Engineer: A methionine on one of the target's helices lies against several heavy-chain residues at once, with a lysine next door. The target is a DciA family protein from Neisseria, possibly just one domain of it, and the binder is an antibody Fv.

Target: MDAAVKKLLPANLHPHFQTACIEDGRLVLLAANNMAASRLKMIAPSVLPQLAGLDASIRSVSVRLVPKPEKPPKTNTLHLSKAALESFDSAAAKLEERHPELAEALEELVRKYGA

Starting Fv: VH: DVQLQESGPSLVKPSQTLSLTCSVTGDSVDDNIWSWIRKFPGNRLEYMGYVDDDGDTFYNPSLKSRISITRDTSKNQYYLDLNSVTTEDTATYYCANLAEGYWGQGTLVTVSA VL: DIVLTQSPATLSVTPGNSVSLSCRASQSVDFFLHWYQQKSHESPRLLIKAANFKASGIPSRFSGSGSGTDFTLSINSVETEDFGMYFCQQIYYVSPTFGGGTKLEIK

A model of the two together, with the target as the first chain:
């Protein structure tokens, strides 16, 4: 199902969503970020006839914004944008004087998930 | 039946802010994605931006920080503000839901001293 | 920005004849291309979505084809009500773009 749905949607969005289910005639897509969610909402109605060809119960598309779940290895991978990492650095700098424990935790997060 | 109607001034002076309203009936502005598009003299169309169902916005980079799109869900309206206009902003302005293909009738805004 | 080039800019046709309008994209837009009609003093009307699917209520004489960079809108047996502007629009990339239009006029 997911591969067939992806063939009907822009290739540049394929890494950024997953097909979840069909719920009450709604094809549910799980988007990994805000931009992907908005683009899917804008585009998916235009290919609704083709989606209905995959499963006749599909009458509309619902897009939900969710973080992509991590695979079960010991590594719990949190996907942070560059903007989020920069915000954490800035917040750590502002907290250093009053809340050094929190500032260190934010700096560690940036080191762990940053460059 | 979804209907969109633009309203606002037909004449704006240079350096002022152009402010337009789109009134929506038959759908809710807190659902779907709601766009502004303009058509220049000579029939060139330019996509300006949208506000989505979460209240998030996208703006065409060519408009930089001059553009703001907002909404009022209690009035079922969304708005365009375009700052620091020049005569090059003279165009017919449309509100639209591009996902479903609904457009307003358009309103001509002339920027002139 | 993705440039959509429509040709011809003006197409003169006698009612009853068939025509084809071209839209060429500067980069692939896959099949994410729409066609609109706009008559004088009217709002744009969606004709074709996703390259080849007619929008609701669109007459059977309209059809779309193509993918990637080359797209065609075909009108079989043009009627007098079909004269006006036609433009294409891509929605594959984050900022939609529009073609410059083709004016369909009576010969």

Analyst: That is M42, beside K41, in a mostly helical site. I mark heavy-chain residues H: and light-chain residues L:, leave target residues unprefixed, and number each chain sequentially. These structures and binding effects may be plausible, but all are computed rather than measured.

Engineer: Each candidate is compared with the template, the best design so far. L:K49 is a framework residue resting against S46. Is the Fv predicted to be a worse binder after L:K49H?

Analyst: Yes, it binds worse in the prediction. Histidine keeps that contact and adds a hydrogen bond to the S46 backbone, while L:I91 picks up M42. Those gains don't explain the decline.

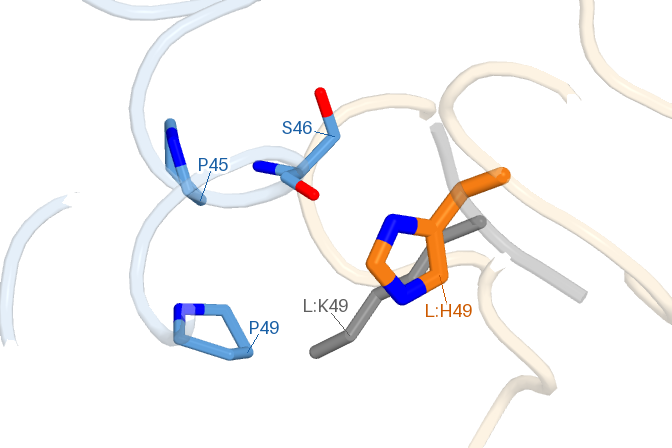
L:K49H near target P45, S46 and P49, with the old side chain gray, the new one orange and target residues blue. In every panel, a dashed line is a polar contact in that particular model; the text follows the consensus of the predictions, so the two can differ.

Engineer: L:F32, in CDR-L1, sits against L9, P10, I43 and V47. Does L:F32Y confer improved recognition?

Analyst: No, predicted recognition worsens, and the complex has no reliable pose. That patch is nonpolar, so tyrosine's hydroxyl may be crowded or left without a partner.

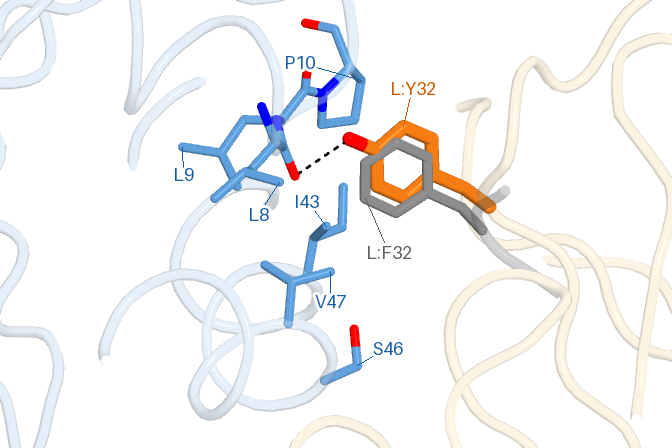
L:F32Y with target L8, L9, P10, I43, S46 and V47.

Engineer: H:I33, in CDR-H1, touches S38, K41 and M42. L:Y92, in CDR-L3, lies against P10 and N12, hydrogen-bonds to the A11 backbone, and bonds to R39 through its own backbone. Does H:I33L/L:Y92G render the binder less effective?

Analyst: Yes, it is predicted to be less effective, and its placement is uncertain. Glycine removes a ring and loosens the loop, while leucine branches differently. Either mutation could be responsible.

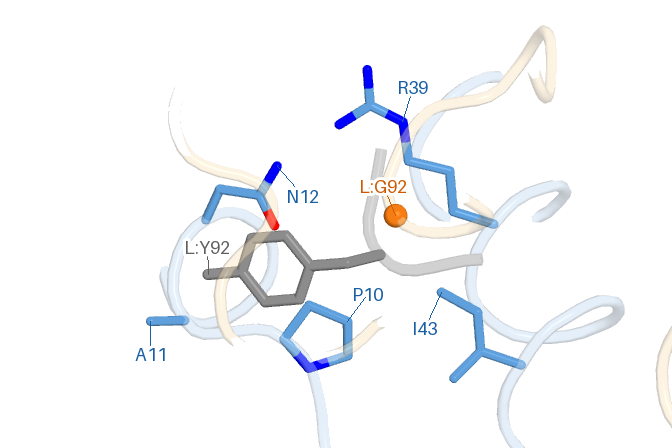
L:Y92G with target P10, A11, N12, R39 and I43.

Engineer: L:P96, in CDR-L3, only grazes M42. Should I expect L:P96A to boost binding?

Analyst: No, expect a steep decline, with no dependable pose. So faint a contact can hardly account for it. Proline restricts the backbone, and I suspect it holds this loop in shape for its neighbours.

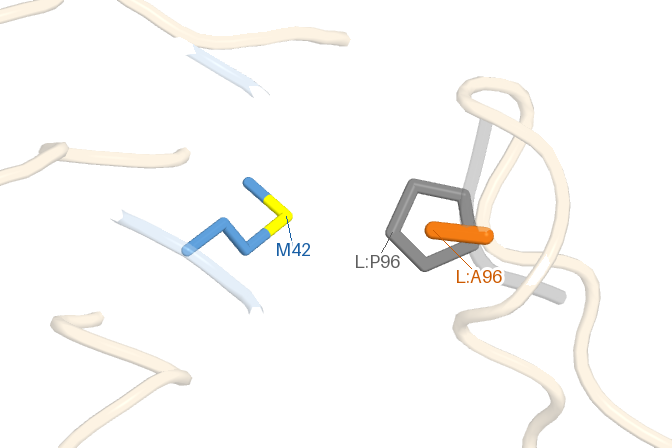
L:P96A with target M42.

Engineer: Back to the lysine against S46. Does the L:K49L variant bind more tightly than the template?

Analyst: No, predicted binding is much weaker, and the Fv finds no convincing position. Leucine is shorter, branched and uncharged, so lysine's reach or polar tip may matter beside this serine.

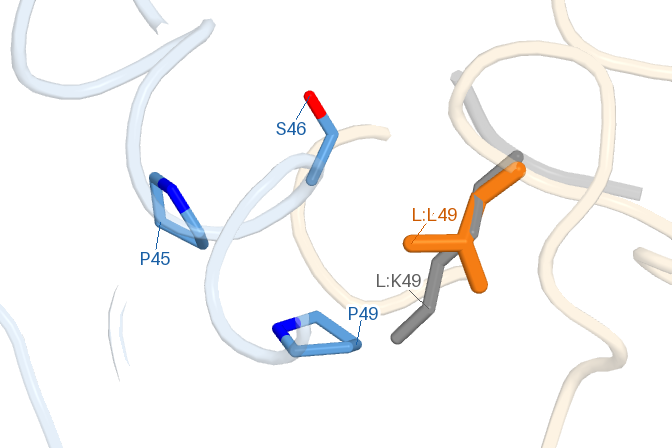
L:K49L with target P45, S46 and P49.

Engineer: H:D56, in CDR-H2, just brushes N34. Is the Fv a worse binder after H:D56Q?

Analyst: No, it is predicted to bind about the same, so the aspartate stays. Glutamine reaches far enough to rest on N34, but that contact seems to be worth little.

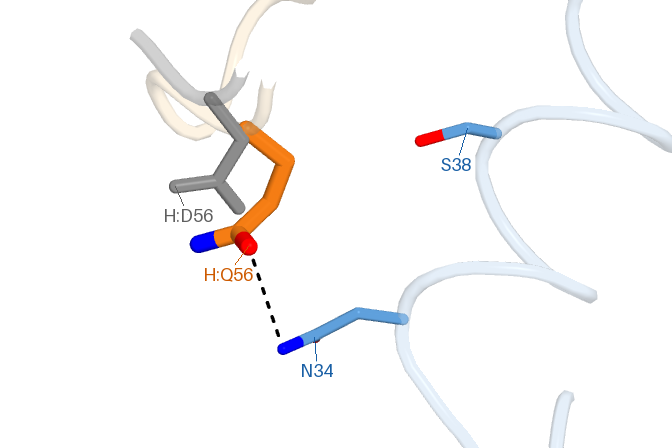
H:D56Q with target N34 and S38.

Engineer: L:V94, in CDR-L3, nestles against M35 and R39. Does L:V94R improve recognition?

Analyst: No, computed recognition worsens sharply, and the pose is unresolved. A long, positive side chain probably fits poorly where a compact valine sits, and R39 may repel it.

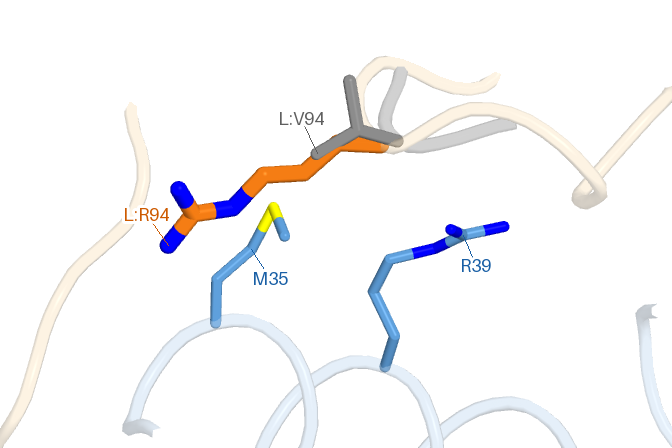
L:V94R with target M35 and R39.

Engineer: Does L:K49F, putting an aromatic ring where lysine meets S46, make the binder less effective?

Analyst: Yes, far less effective in the model, which cannot place it reliably. Both nonpolar replacements cost more than polar histidine does, suggesting that this spot prefers polarity, with lysine the best fit of those tried.

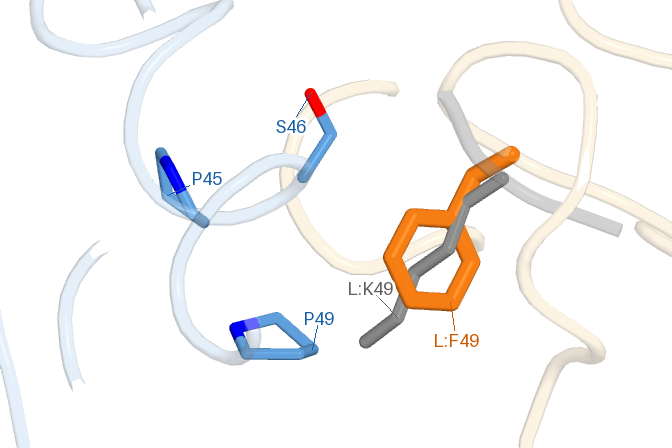
L:K49F with target P45, S46 and P49.

Engineer: L:I91, in CDR-L3, leans on I43. Should I expect a boost from L:I91V?

Analyst: No, expect a decline. Valine still meets I43, but with one carbon fewer it probably fills this hydrophobic contact less well.

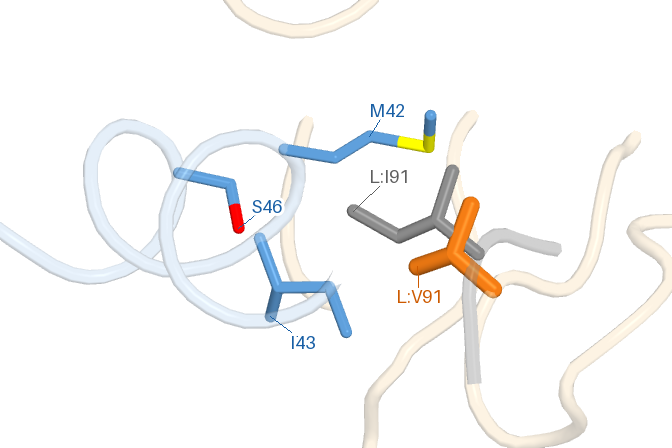
L:I91V with target M42, I43 and S46.

Engineer: H:D54, in CDR-H2, forms a salt bridge with K41. Does the H:D54H variant bind more tightly?

Analyst: Yes, it is predicted to bind more tightly, and it becomes the template. The salt bridge goes, and histidine only skims N34 and K41, so the contacts don't explain the gain. H:D53 also pairs with K41, and perhaps thinning this loop's cluster of acids relieves repulsion.

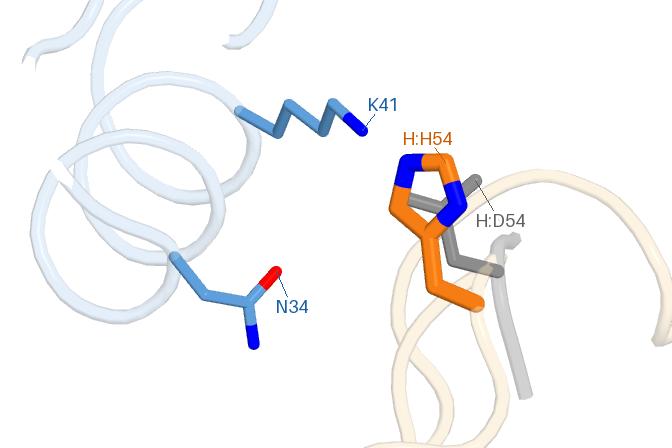
H:D54H with target N34 and K41.

Engineer: In this template, L:F32 touches L9, P10 and I43. Is the Fv a worse binder after L:F32L?

Analyst: Yes, modelled binding is worse. Leucine keeps P10 and I43 but loses L9. Taken with the tyrosine result, this suggests the patch suits a broad, wholly nonpolar ring.

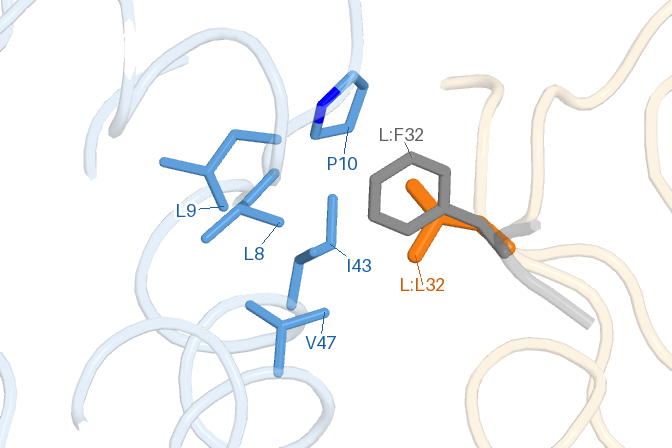
L:F32L with target L8, L9, P10, I43 and V47.

Engineer: L:D30, in CDR-L1, has no lasting contact with the target. Does L:D30E confer better recognition?

Analyst: Yes, predicted recognition improves, and the mutation joins H:D54H in the template. Glutamate hydrogen-bonds to the A11 backbone. The charge is unchanged, so the extra methylene likely supplies the reach that aspartate lacks.

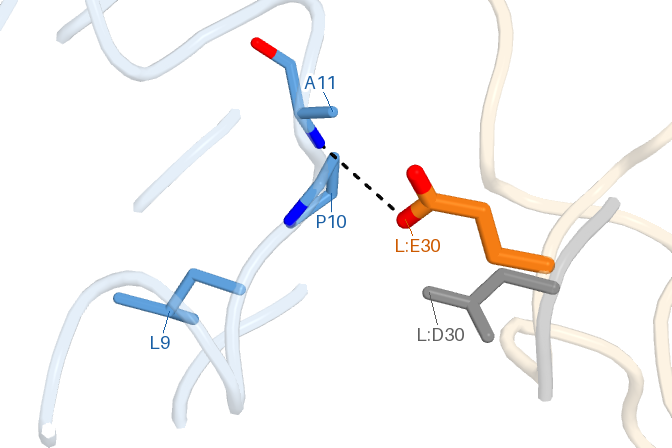
L:D30E with target L9, P10 and A11.

Engineer: H:I33 still touches S38, K41 and M42, and L:F31, in CDR-L1, rests on L8. Does H:I33V/L:F31M render the binder less effective?

Analyst: No, it is predicted to be equally effective, and the template stands. Both new residues keep those contacts, and H:A99 gains one with P45. These hydrophobic substitutes seem tolerated, at least together.

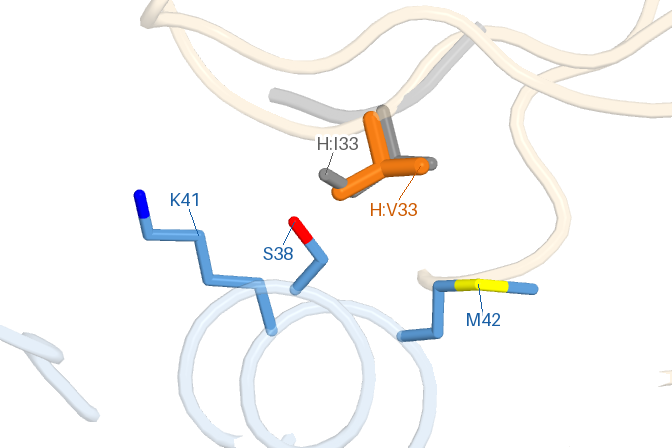
H:I33V with target S38, K41 and M42.

Engineer: H:D56 now hydrogen-bonds to N34. Should I expect H:D56N to boost binding?

Analyst: No, expect no change, and it isn't kept. Asparagine touches N34 without the hydrogen bond. As with glutamine, removing the negative charge here appears to matter little.

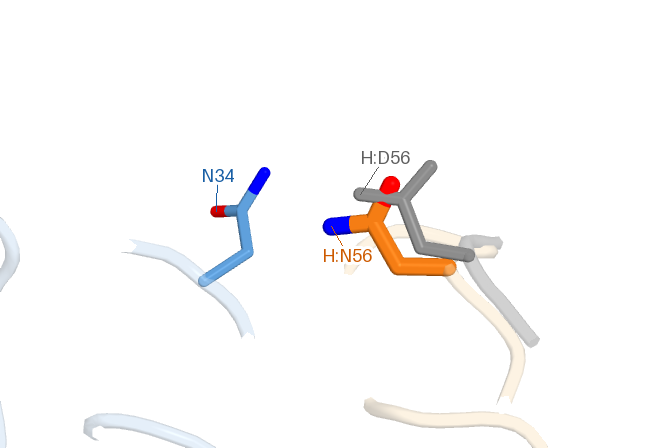
H:D56N with target N34.

Engineer: H:Y50, in CDR-H2, covers S38 and M42. L:Y92 lies on P10 and N12, its backbone now bonding to N12 and R39. Does H:Y50N/L:Y92R bind more tightly than the template?

Analyst: No, computed binding is far weaker, and no trustworthy pose emerges. Two aromatic surfaces disappear and a positive charge arrives near R39. Either mutation might do the damage, and this candidate can't separate them.

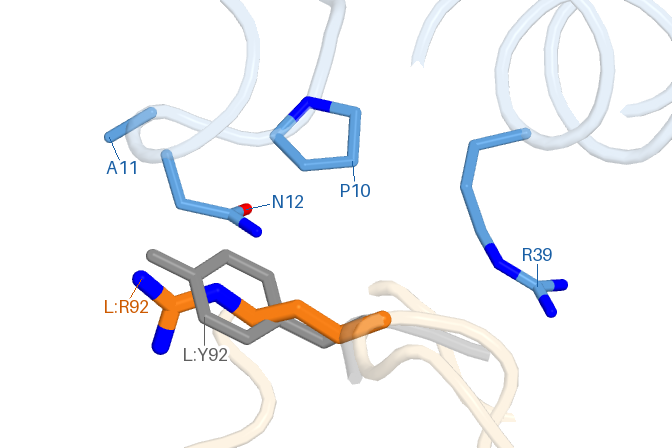
L:Y92R with target P10, A11, N12 and R39.

Engineer: L:F53, in CDR-L2, sits on P49. Is the Fv a worse binder after L:F53I?

Analyst: No, it binds about the same in the prediction, so phenylalanine remains. Isoleucine meets Q50 instead, and H:D53 stops packing against K41. The ring on P49 appears replaceable.

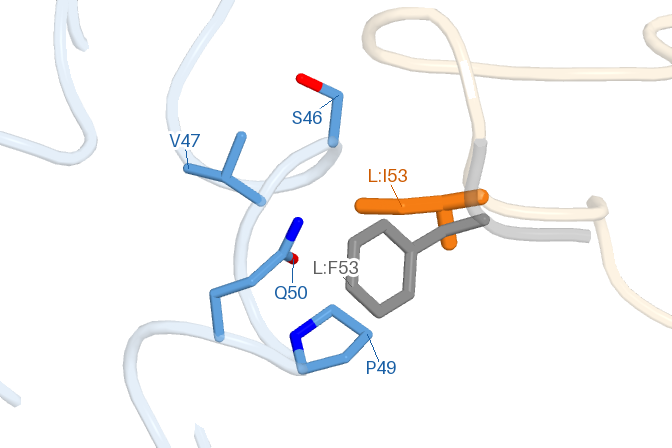
L:F53I with target S46, V47, P49 and Q50.

Engineer: L:I91 meets I43, and L:Y92 still engages P10, N12 and R39. Does L:I91V/L:Y92F improve recognition?

Analyst: No, predicted recognition is much worse. Valine keeps I43, and phenylalanine keeps its packing and the backbone bond to R39, but the bond to N12 goes. H:L98 loses M42, while H:Y50 gains a hydrogen bond to S38. L:I91V alone costs less on the starting template, so losing the hydroxyl may add to the harm, though L:Y92F is untested by itself.

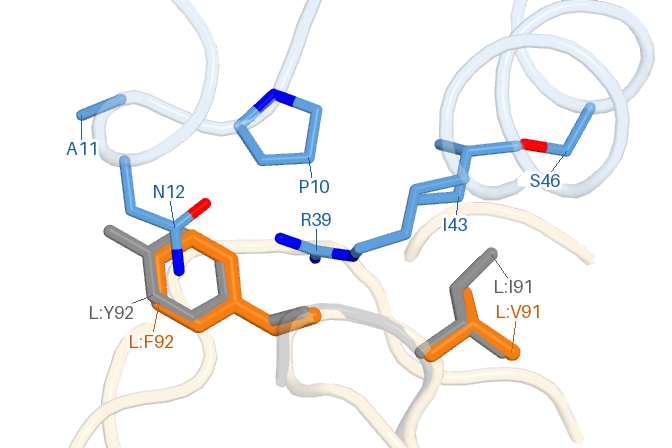
L:I91V/L:Y92F with target P10, A11, N12, R39, I43 and S46.

Engineer: H:D52, in CDR-H2, hydrogen-bonds to S38, and H:E100, in CDR-H3, hardly reaches P45. Does H:D52S/H:E100Y make the binder less effective?

Analyst: No, it is predicted to be more effective, and both mutations enter the template. Serine gives up the hydrogen bond and only grazes S38, while tyrosine settles on P45, as does H:A99. Aromatic rings pack well against proline, and CDR-H2 sheds another acid. Either could help, so neither mutation gets the credit alone.

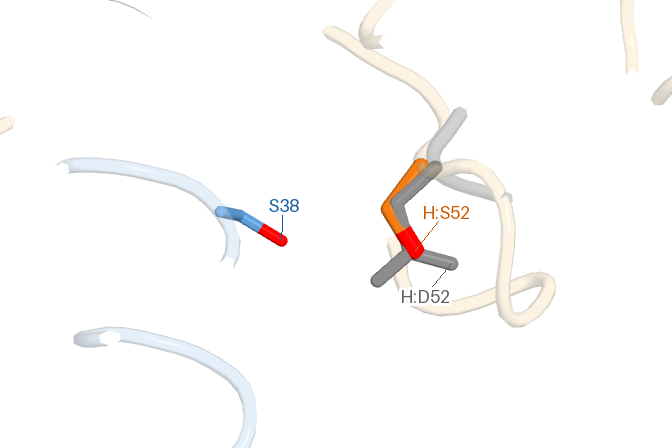
H:D52S with target S38.

Engineer: Which design comes out best overall?

Analyst: That one, carrying H:D52S/H:D54H/H:E100Y/L:D30E. It is predicted to bind far better than the starting Fv, with a confidently modelled interface.

Final Fv: VH: DVQLQESGPSLVKPSQTLSLTCSVTGDSVDDNIWSWIRKFPGNRLEYMGYVSDHGDTFYNPSLKSRISITRDTSKNQYYLDLNSVTTEDTATYYCANLAYGYWGQGTLVTVSA VL: DIVLTQSPATLSVTPGNSVSLSCRASQSVEFFLHWYQQKSHESPRLLIKAANFKASGIPSRFSGSGSGTDFTLSINSVETEDFGMYFCQQIYYVSPTFGGGTKLEIK

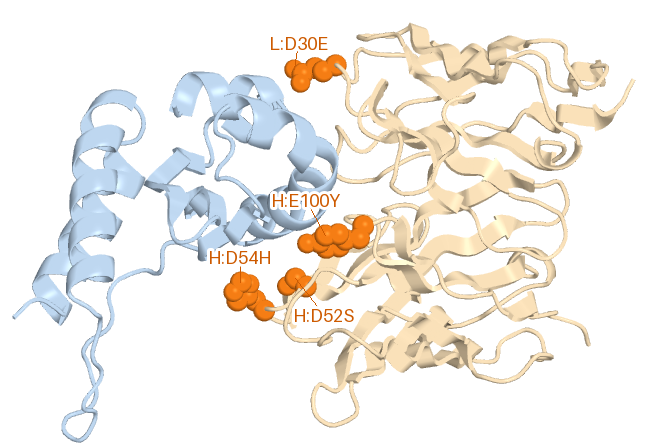
The whole final complex, with the target pale blue, the binder pale orange and side chains that differ from the start as orange spheres.

Engineer: So what does this target want from a binder?

Analyst: The predictions favor hydrophobic cover over its nonpolar residues. H:I33, H:Y50, H:L98 and H:A99 surround M42. Phenylalanine at L:32 spans L8, L9, P10 and I43, isoleucine at L:91 adds to the packing on I43, and compact L:V94 fits against M35 and R39. They also favor keeping L:P96, probably for loop shape, and L:Y92 against P10 and N12, although that tyrosine only ever changes alongside another residue.

Among polar positions, they favor lysine at L:49 beside S46 and a glutamate at L:30 long enough to reach the A11 backbone. H:D53 keeps a salt bridge to K41, while histidine does better than a second acid at H:54. Serine at H:52 and tyrosine at H:100, over P45, are favored as a pair. H:56 and L:53 tolerate the substitutes tried, as do H:33 and L:31 together.

By these predictions, avoid nonpolar residues at L:49, shrinking L:32 or L:91, adding a hydroxyl at L:32, and putting arginine at L:94 next to R39. An extra hydrogen bond or salt bridge does not by itself mean stronger predicted binding here.